User: What is the target, and where does the binder sit?

Model: It is a DUF4440 domain-containing protein from Catenulispora, possibly just one domain of it. The site centres on a β-strand, with neighbouring loops and part of a helix.

User: The target sequence is: MGSEHPDKSVQAVFKAMSEAWAAPDATEFVACYTDDATVIGPGIYLRGREDISRSMAAAFAGPLKDSSRPHSVQAVRFLPGGTAIVVTRSATILPGEAVASPDRQHLVTWLLTRHDGGWLVEANHMCQA

The starting design, a 93-residue minibinder, is: SNEKEFDIKVPSGDVTVIVEIEGDPDAEYEVDDDEITITLTNLPDTITDLDGVNLSVEIKGEASNYVSSVDFELDGKTLTITITLIPLAEVNR

Co-folded model of the target and the binder:
Amino acid sequence: MGSEHPDKSVQAVFKAMSEAWAAPDATEFVACYTDDATVIGPGIYLRGREDISRSMAAAFAGPLKDSSRPHSVQAVRFLPGGTAIVVTRSATILPGEAVASPDRQHLVTWLLTRHDGGWLVEANHMCQA
Amino acid sequence: SNEKEFDIKVPSGDVTVIVEIEGDPDAEYEVDDDEITITLTNLPDTITDLDGVNLSVEIKGEASNYVSSVDFELDGKTLTITITLIPLAEVNR
């Protein structure tokens, strides 16, 4: 059923990603991305759901175990053709931390595309904040 | 398009919200606890959904890092933007 409130999906994407991260659930995390989505960051270039899922599952079993990744939306811009650009301040918080160390604080640009009843991540690009 | 700027005080500090949307809508805001509601009325008839509208929202200022969600609701010629912050007491716990 289509929603009269299509814009709730933009924020819902970030909530779903944060929840999947904290669970952790790599399958639910990657469900927030399109099939051919790209993720770029320092030393990181992931292409497609399989690549993203494998990378995240490995991270959750290792260096990101029991971590959280909140997103603070700083800007949203809706564009023609079912596209939105979002900027967040995002951080990866490790167990025992109240605040992420500077190298895990990011500024992130997200490209979201609209699909039946919701938004998915088509691309993101992050740098250290 | 038309830019509206709101300097809003919350318990944790100040935010500036900048909204740009086509037309010249009327704009008001209110604050309730950890929630900012910006209401734009009298939107042009050409705006029927958010997919094709030129809409941008930017949030700046001391408390912008506490923004936990930004939600949009279009109902007729009224756009409601709801910005939710994490209350300062929860951040400092």

How should I read the results?

Model: Every structure and change in binding here is computed, not measured. Each mutant is compared with the parent, the best design so far. Substitutions are always in the binder.

User: Take Val70→Trp with Glu73→Phe. Val70 touches target Val73 and hydrogen-bonds through its backbone to target Gln11; Glu73 has no steady contact. Would this mutant lose grip?

Model: Yes, its predicted grip loosens. Trp70 keeps the Gln11 bond and spreads along target Val73 to Val76, while Phe73 meets target His5. Added contact need not mean a better fit.

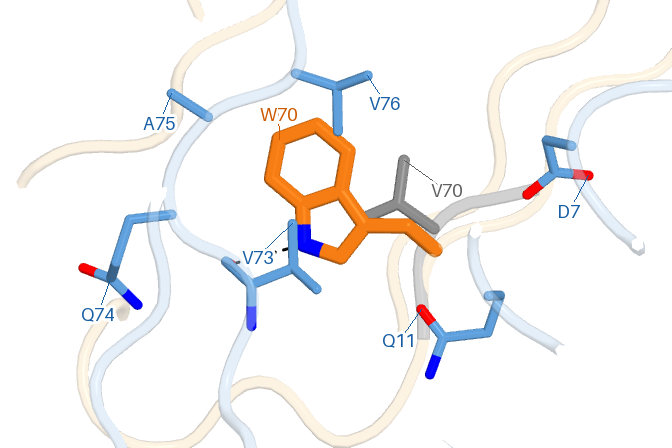
Val70→Trp, with the old side chain gray, the new one orange, and target residues including Gln11, Val73 and Val76 blue. In every panel, a dashed line is a polar contact in that particular model; some don't hold up in repeat predictions, and the text doesn't count them.

User: In the binder's pairing strand, Leu55 lies against target Phe78 and bonds to its backbone. Asp71 touches target Gln11. Is Leu55→Ile with Asp71→Thr expected to bind less well than the parent?

Model: Yes, weaker binding is predicted. Both residues keep their partners, so the contacts do not explain it.

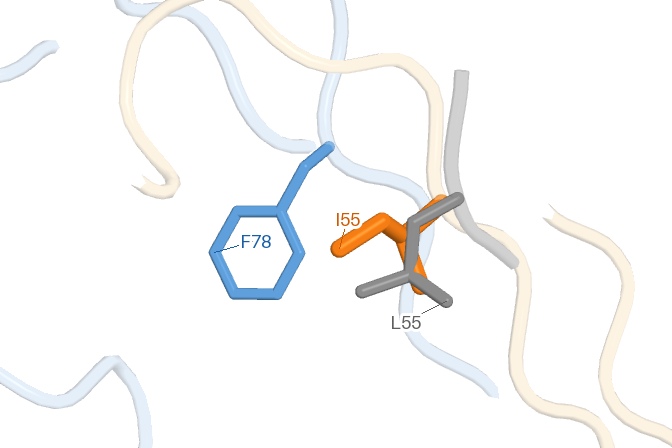
Leu55→Ile beside target Phe78.

User: Tyr66 grazes target Ser72, and Phe72 rests on target Val76 and Phe78. How would binding shift with Tyr66→Gly and Phe72→Tyr?

Model: It is predicted to weaken sharply. The binder docks differently, with Tyr72 bonding to the backbone of target Phe78 and touching Leu79 and Pro80. The hydroxyl may suit the original greasy spot poorly, or glycine may slacken the loop.

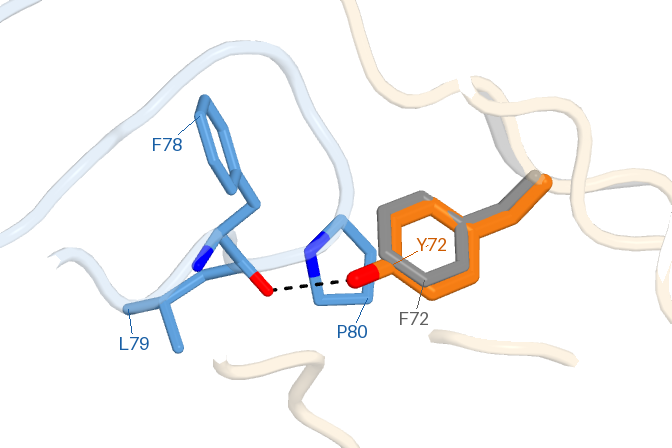
Phe72→Tyr near target Phe78, Leu79 and Pro80, with the old binder laid onto the new pose.

User: Ile59 pairs with the backbone of target Gln74, while Glu73 has no lasting partner. Is Ile59→Leu with Glu73→Asp a gain or a loss?

Model: A predicted loss. Leu59 keeps the pairing and adds contact with Gln74; Asp73 has no steady contact. Both new residues favor strands less, which may matter.

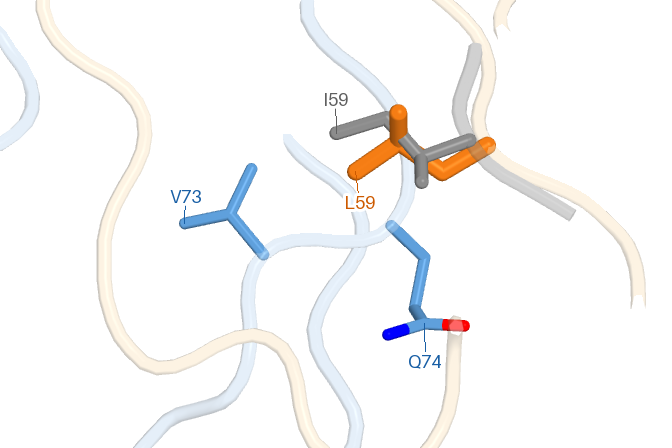
Ile59→Leu beside target Val73 and Gln74.

User: Ser64 bonds through its backbone to target Ser72 and Gln74, and Tyr66 skims that serine. With Ser64→Ala and Tyr66→Lys, is binding tightened or loosened?

Model: Seemingly neither, in the model, so the parent stays. Binder Asn65 loses its bond to target Arg89, but Ala64 keeps the backbone bonds, which probably need no serine hydroxyl.

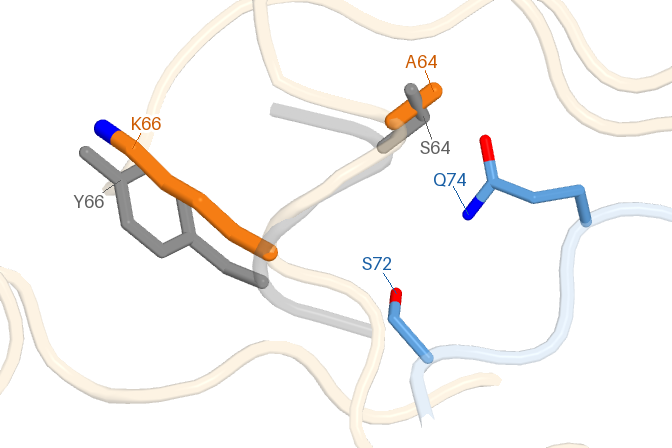
Ser64→Ala and Tyr66→Lys near target Ser72 and Gln74.

User: Val70 and Asp71 both meet target Gln11, and Val70 also touches target Val73. Good or bad for binding: Val70→Tyr with Asp71→Lys?

Model: Bad, by prediction. The pose changes: Tyr70 meets target Asp7, Val76 and Phe78, and Lys71 meets target Ala75. The larger ring or the reversed charge may unsettle the arrangement around Gln11.

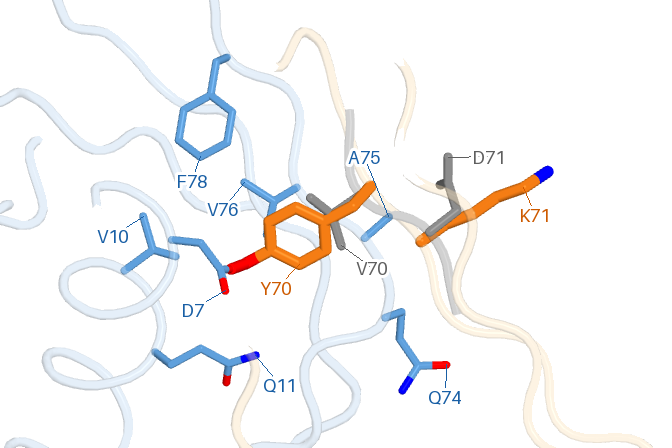
Val70→Tyr and Asp71→Lys near target Asp7, Gln11, Ala75, Val76 and Phe78, with the old binder laid onto the new pose.

User: Leu50 brushes target Phe78, and Phe72 covers both it and target Val76. Would Leu50→Gln with Phe72→Trp lose grip?

Model: Yes, a looser grip is expected. Gln50 bonds to target Arg114 and new backbone bonds form elsewhere, but Trp72 loses target Val76, and binder Ser68 and Val70 release target Gln11. The bigger ring may displace its strand.

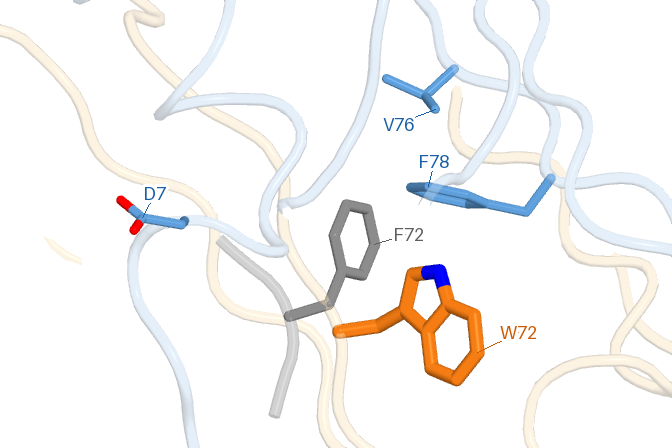
Phe72→Trp near target Asp7, Val76 and Phe78.

User: Val70 sits by target Gln11 and Val73, and Glu73 lacks a partner. Is Val70→Met with Glu73→Arg expected to bind less well?

Model: Yes, weaker binding is predicted. Met70 keeps both contacts and reaches target Val76; Arg73 finds no steady partner. Position 70 may prefer a compact, branched side chain, though the loss of Glu73 could also be responsible.

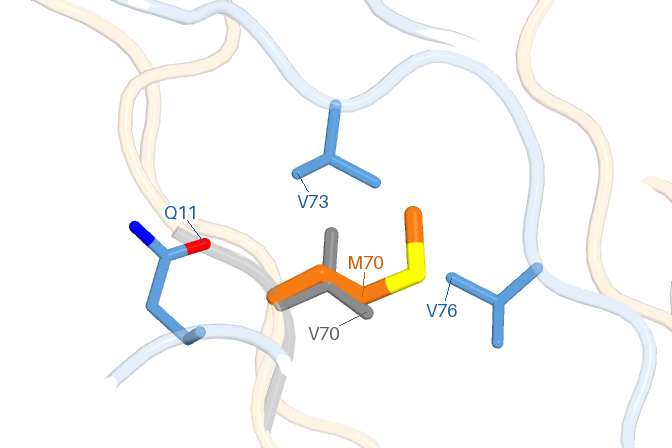
Val70→Met among target Gln11, Val73 and Val76.

User: Ser69 leans on target Gln11, next to Val70 and its contact with target Val73. How would binding shift with Ser69→Ala and Val70→Ile?

Model: It is not expected to shift, and the parent is kept. The modelled contacts persist, plausibly because alanine stays small and isoleucine keeps valine's branching.

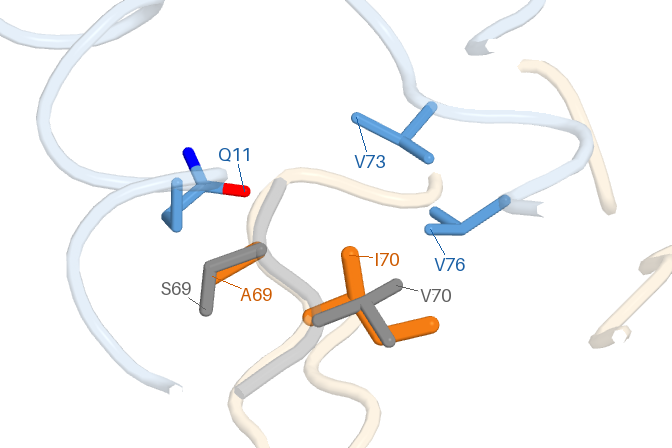
Val70→Ile and Ser69→Ala near target Gln11, Val73 and Val76.

User: Val53 lightly touches target Phe78 and Leu79, and Ser56 lies against target Arg77. Is Val53→Phe with Ser56→Pro a gain or a loss?

Model: A large predicted loss, with no reliable docking. Proline lacks a backbone NH and probably distorts the pairing strand, although the bulk of Phe53 could contribute.

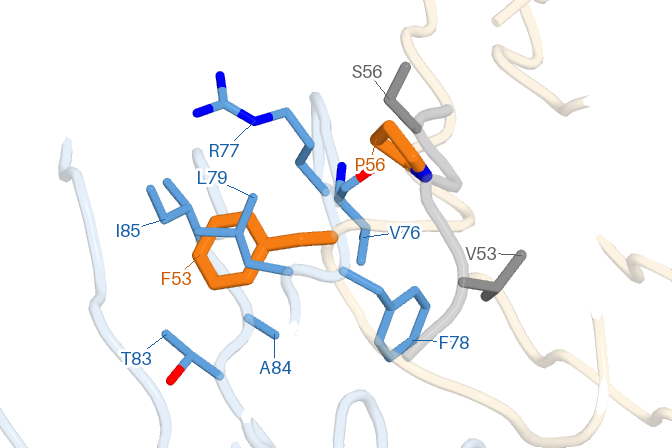
Ser56→Pro and Val53→Phe near target Val76 to Leu79, with the mutant laid onto the parent's pose.

User: Tyr66 just reaches target Ser72, while Val70 meets target Gln11 and Val73. Do Tyr66→Met and Val70→Ile tighten or loosen binding?

Model: They loosen it, by the look of the model, though the contacts are unchanged. Ile70 is tolerated alongside Ala69, so suspicion falls on Met66, without proof.

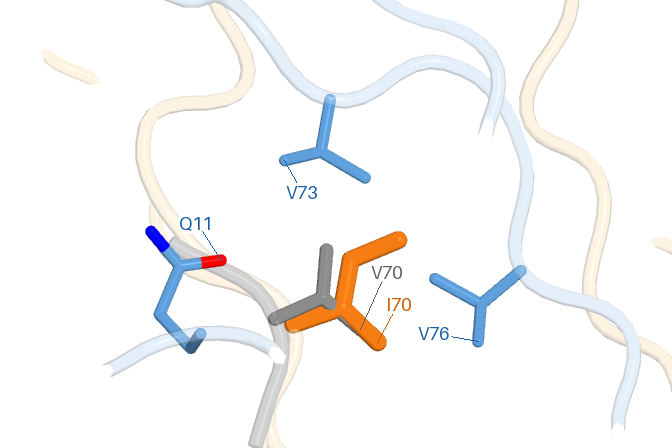
Val70→Ile beside target Gln11, Val73 and Val76.

User: Asp51 hovers near target Leu79 to Gly82, Arg114 and Trp119. Val67 bonds through its backbone to target Ser72. Good or bad: Asp51→Glu with Val67→Ile?

Model: Very bad, by prediction. Glu51 gains a salt bridge with target Arg114 and a backbone bond with Gly82, and Ile67 keeps its bond, but binder Asn65 lets go of target Ser72. That hardly explains so large a drop.

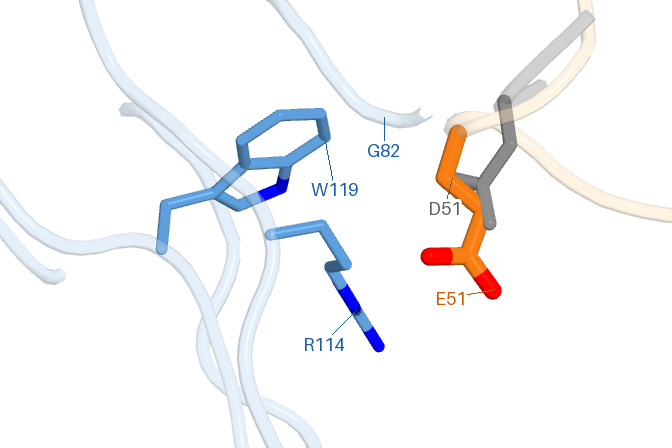
Asp51→Glu near target Gly82, Arg114 and Trp119.

User: Ser56 touches target Arg77, and Phe72 sits on target Val76 and Phe78. Would Ser56→Glu with Phe72→Ser lose grip?

Model: Yes, its predicted grip loosens greatly, and no dependable pose emerges. Glutamate might seem to suit Arg77, but serine removes a large hydrophobic surface, the likelier cause.

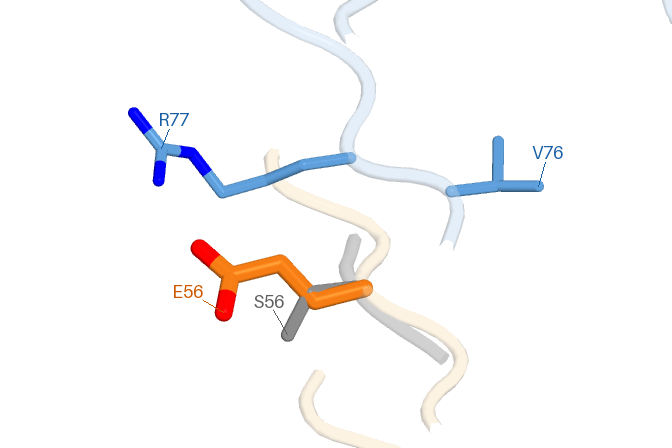
Ser56→Glu near target Val76 and Arg77, with the mutant laid onto the parent's pose.

User: Val57 and Ile59 pair with the backbones of target Val76 and Gln74. Is Val57→Ile with Ile59→Leu predicted to bind less well than the parent?

Model: Yes, weaker binding is expected. Both keep their pairing and add contact with those partners, but binder Asn65 loses target Ser72. Leu59 features in both losing mutants at this position, hinting that isoleucine's shape fits better.

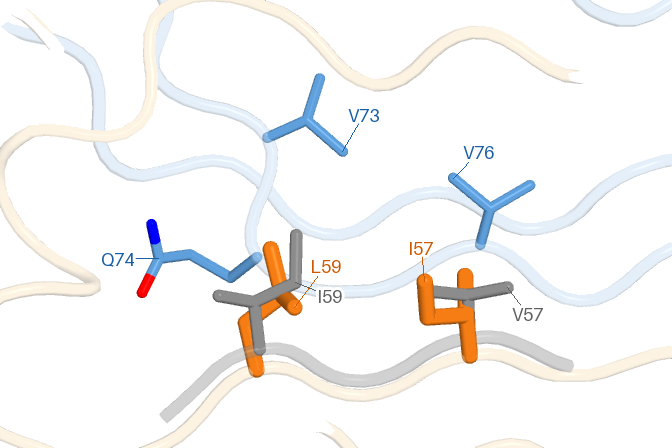
Val57→Ile and Ile59→Leu along target Val73, Gln74 and Val76.

User: Asp51 only skirts the target's Leu79 to Gly82 stretch, Arg114 and Trp119, and Gly52 brushes target Pro80. How would binding shift with Asp51→Gly and Gly52→Ile?

Model: It is predicted to strengthen, and this mutant becomes the parent. Gly51 bonds to the backbones of target Gly81 and Gly82, while Ile52 only brushes Pro80. Binder Asp49 gains a salt bridge with target Arg114, and Leu50 settles on target Phe78. Moving the flexible glycine may let the loop fit closer, though neither substitution is tested alone.

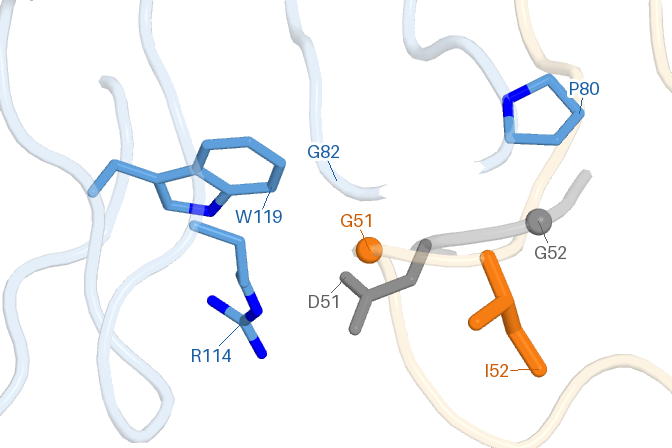
Asp51→Gly and Gly52→Ile near target Pro80, Gly82, Arg114 and Trp119.

User: Leu55 pairs with and rests on target Phe78, while Ile86 has no steady contact. Is Leu55→Met with Ile86→Thr a gain or a loss?

Model: A predicted gain, so both substitutions are carried forward. Met55 keeps the same contacts, and Thr86 makes no lasting ones. Unbranched methionine may mould to the ring better than leucine or isoleucine, but Thr86 could act indirectly.

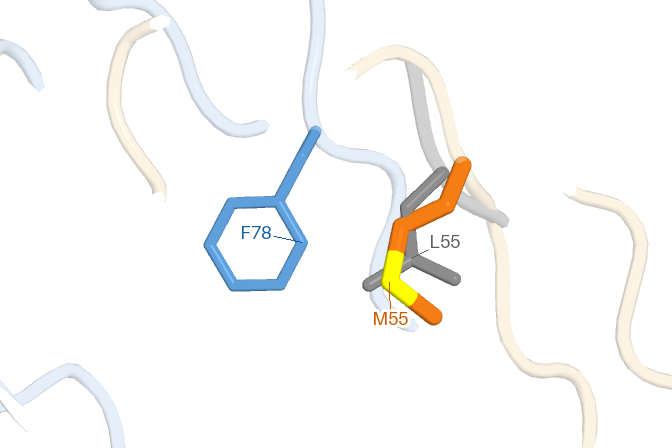
Leu55→Met against target Phe78.

User: In this parent Val53 lies on target Phe78, and Lys4 has no steady contact. With Lys4→Leu and Val53→Ser, is binding tightened or loosened?

Model: Seemingly neither, as modelled, so the parent stands. Leu4 finds no partner, Ser53 only grazes target Phe78 to Pro80, and binder Gly51 loses its bond to target Gly81. Those lost contacts appear dispensable.

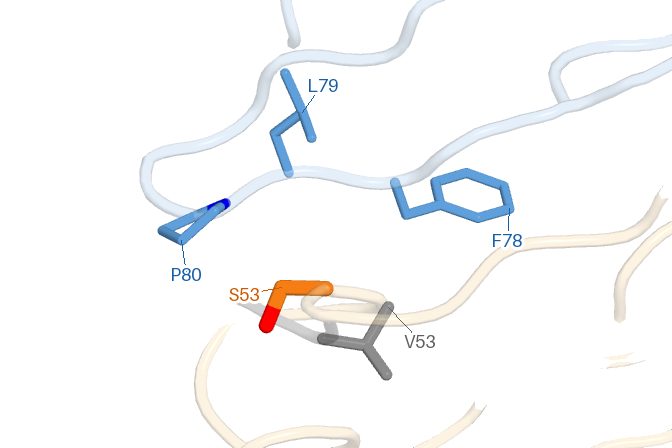
Val53→Ser near target Phe78, Leu79 and Pro80.

User: Val57 pairs with target Val76, and Phe72 covers that valine and target Phe78. Good or bad: Val57→Ala with Phe72→Leu?

Model: Very bad in the prediction, which finds no convincing pose. Both side chains shrink, probably leaving too little hydrophobic bulk to support the interface.

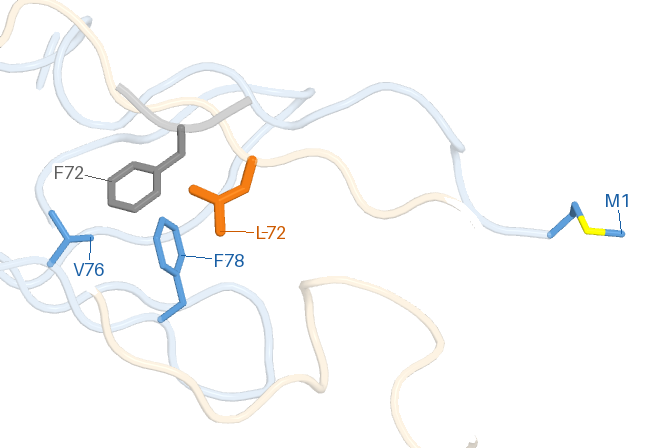
Phe72→Leu near target Met1, Val76 and Phe78.

User: Val53 touches target Phe78, and binder Ala89, in a helix, has no steady contact. Would Val53→Ser with Ala89→Glu lose grip?

Model: No, its predicted grip stays about the same, and the parent is kept. Glu89 has no partner, and Ser53 makes only glancing contact. Binder Asp49, Leu50 and Gly51 lose contacts, while Ile52 and Asn54 engage target Phe78 and Asp71 bonds to target Ser9. The loop seems able to trade one arrangement for another.

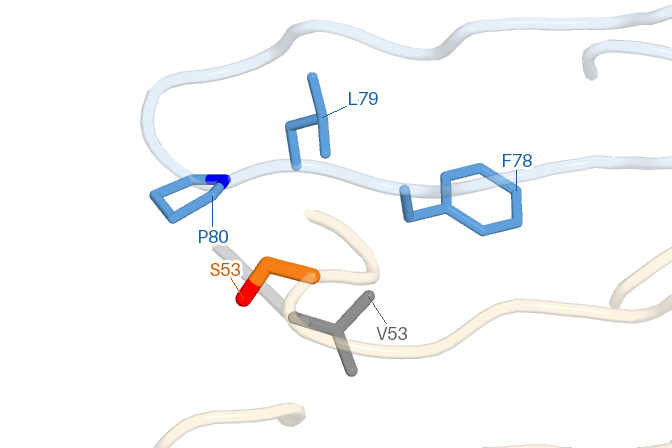
Val53→Ser beside target Phe78, Leu79 and Pro80.

User: Which design is best overall?

Model: The one carrying Asp51→Gly, Gly52→Ile, Leu55→Met and Ile86→Thr. It is predicted to bind far better than the start, with a confidently modelled interface.

Its sequence is: SNEKEFDIKVPSGDVTVIVEIEGDPDAEYEVDDDEITITLTNLPDTITDLGIVNMSVEIKGEASNYVSSVDFELDGKTLTITITLTPLAEVNR

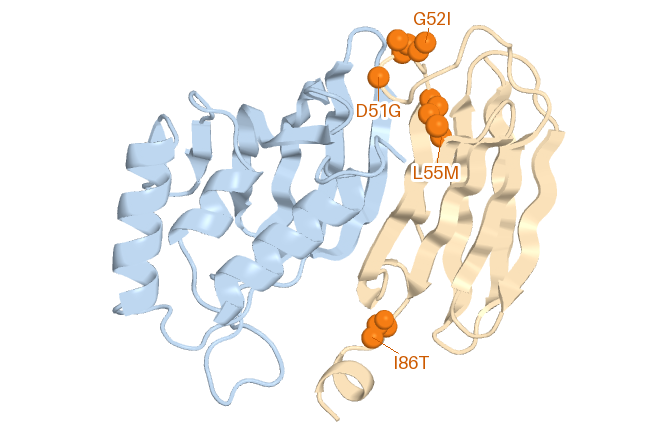
The final complex, with the target pale blue, the binder pale orange, and side chains that differ from the start as orange spheres.

User: What does this target want from a binder?

Model: The predictions favor a strand whose positions 55, 57 and 59 pair with the backbones of target Phe78, Val76 and Gln74. Methionine, valine and isoleucine respectively do best there, with serine at 56 beside target Arg77.

On the next binder strand, they favor phenylalanine at 72 over target Val76 and Phe78, and valine or isoleucine at 70 by target Gln11 and Val73. In the binder's loops, they favor Gly51 followed by Ile52, with Gly51 against target Gly81 and Gly82 and Asp49 reaching target Arg114. Positions 64, 65 and 67 hold target Ser72 through their backbones, while 53, 64 and 69 tolerate other small side chains.

The predictions argue against proline in the pairing strand, leucine at 59, bulky residues at 70 and replacing Phe72. Since every mutant carries paired substitutions, these single-position preferences remain inferences.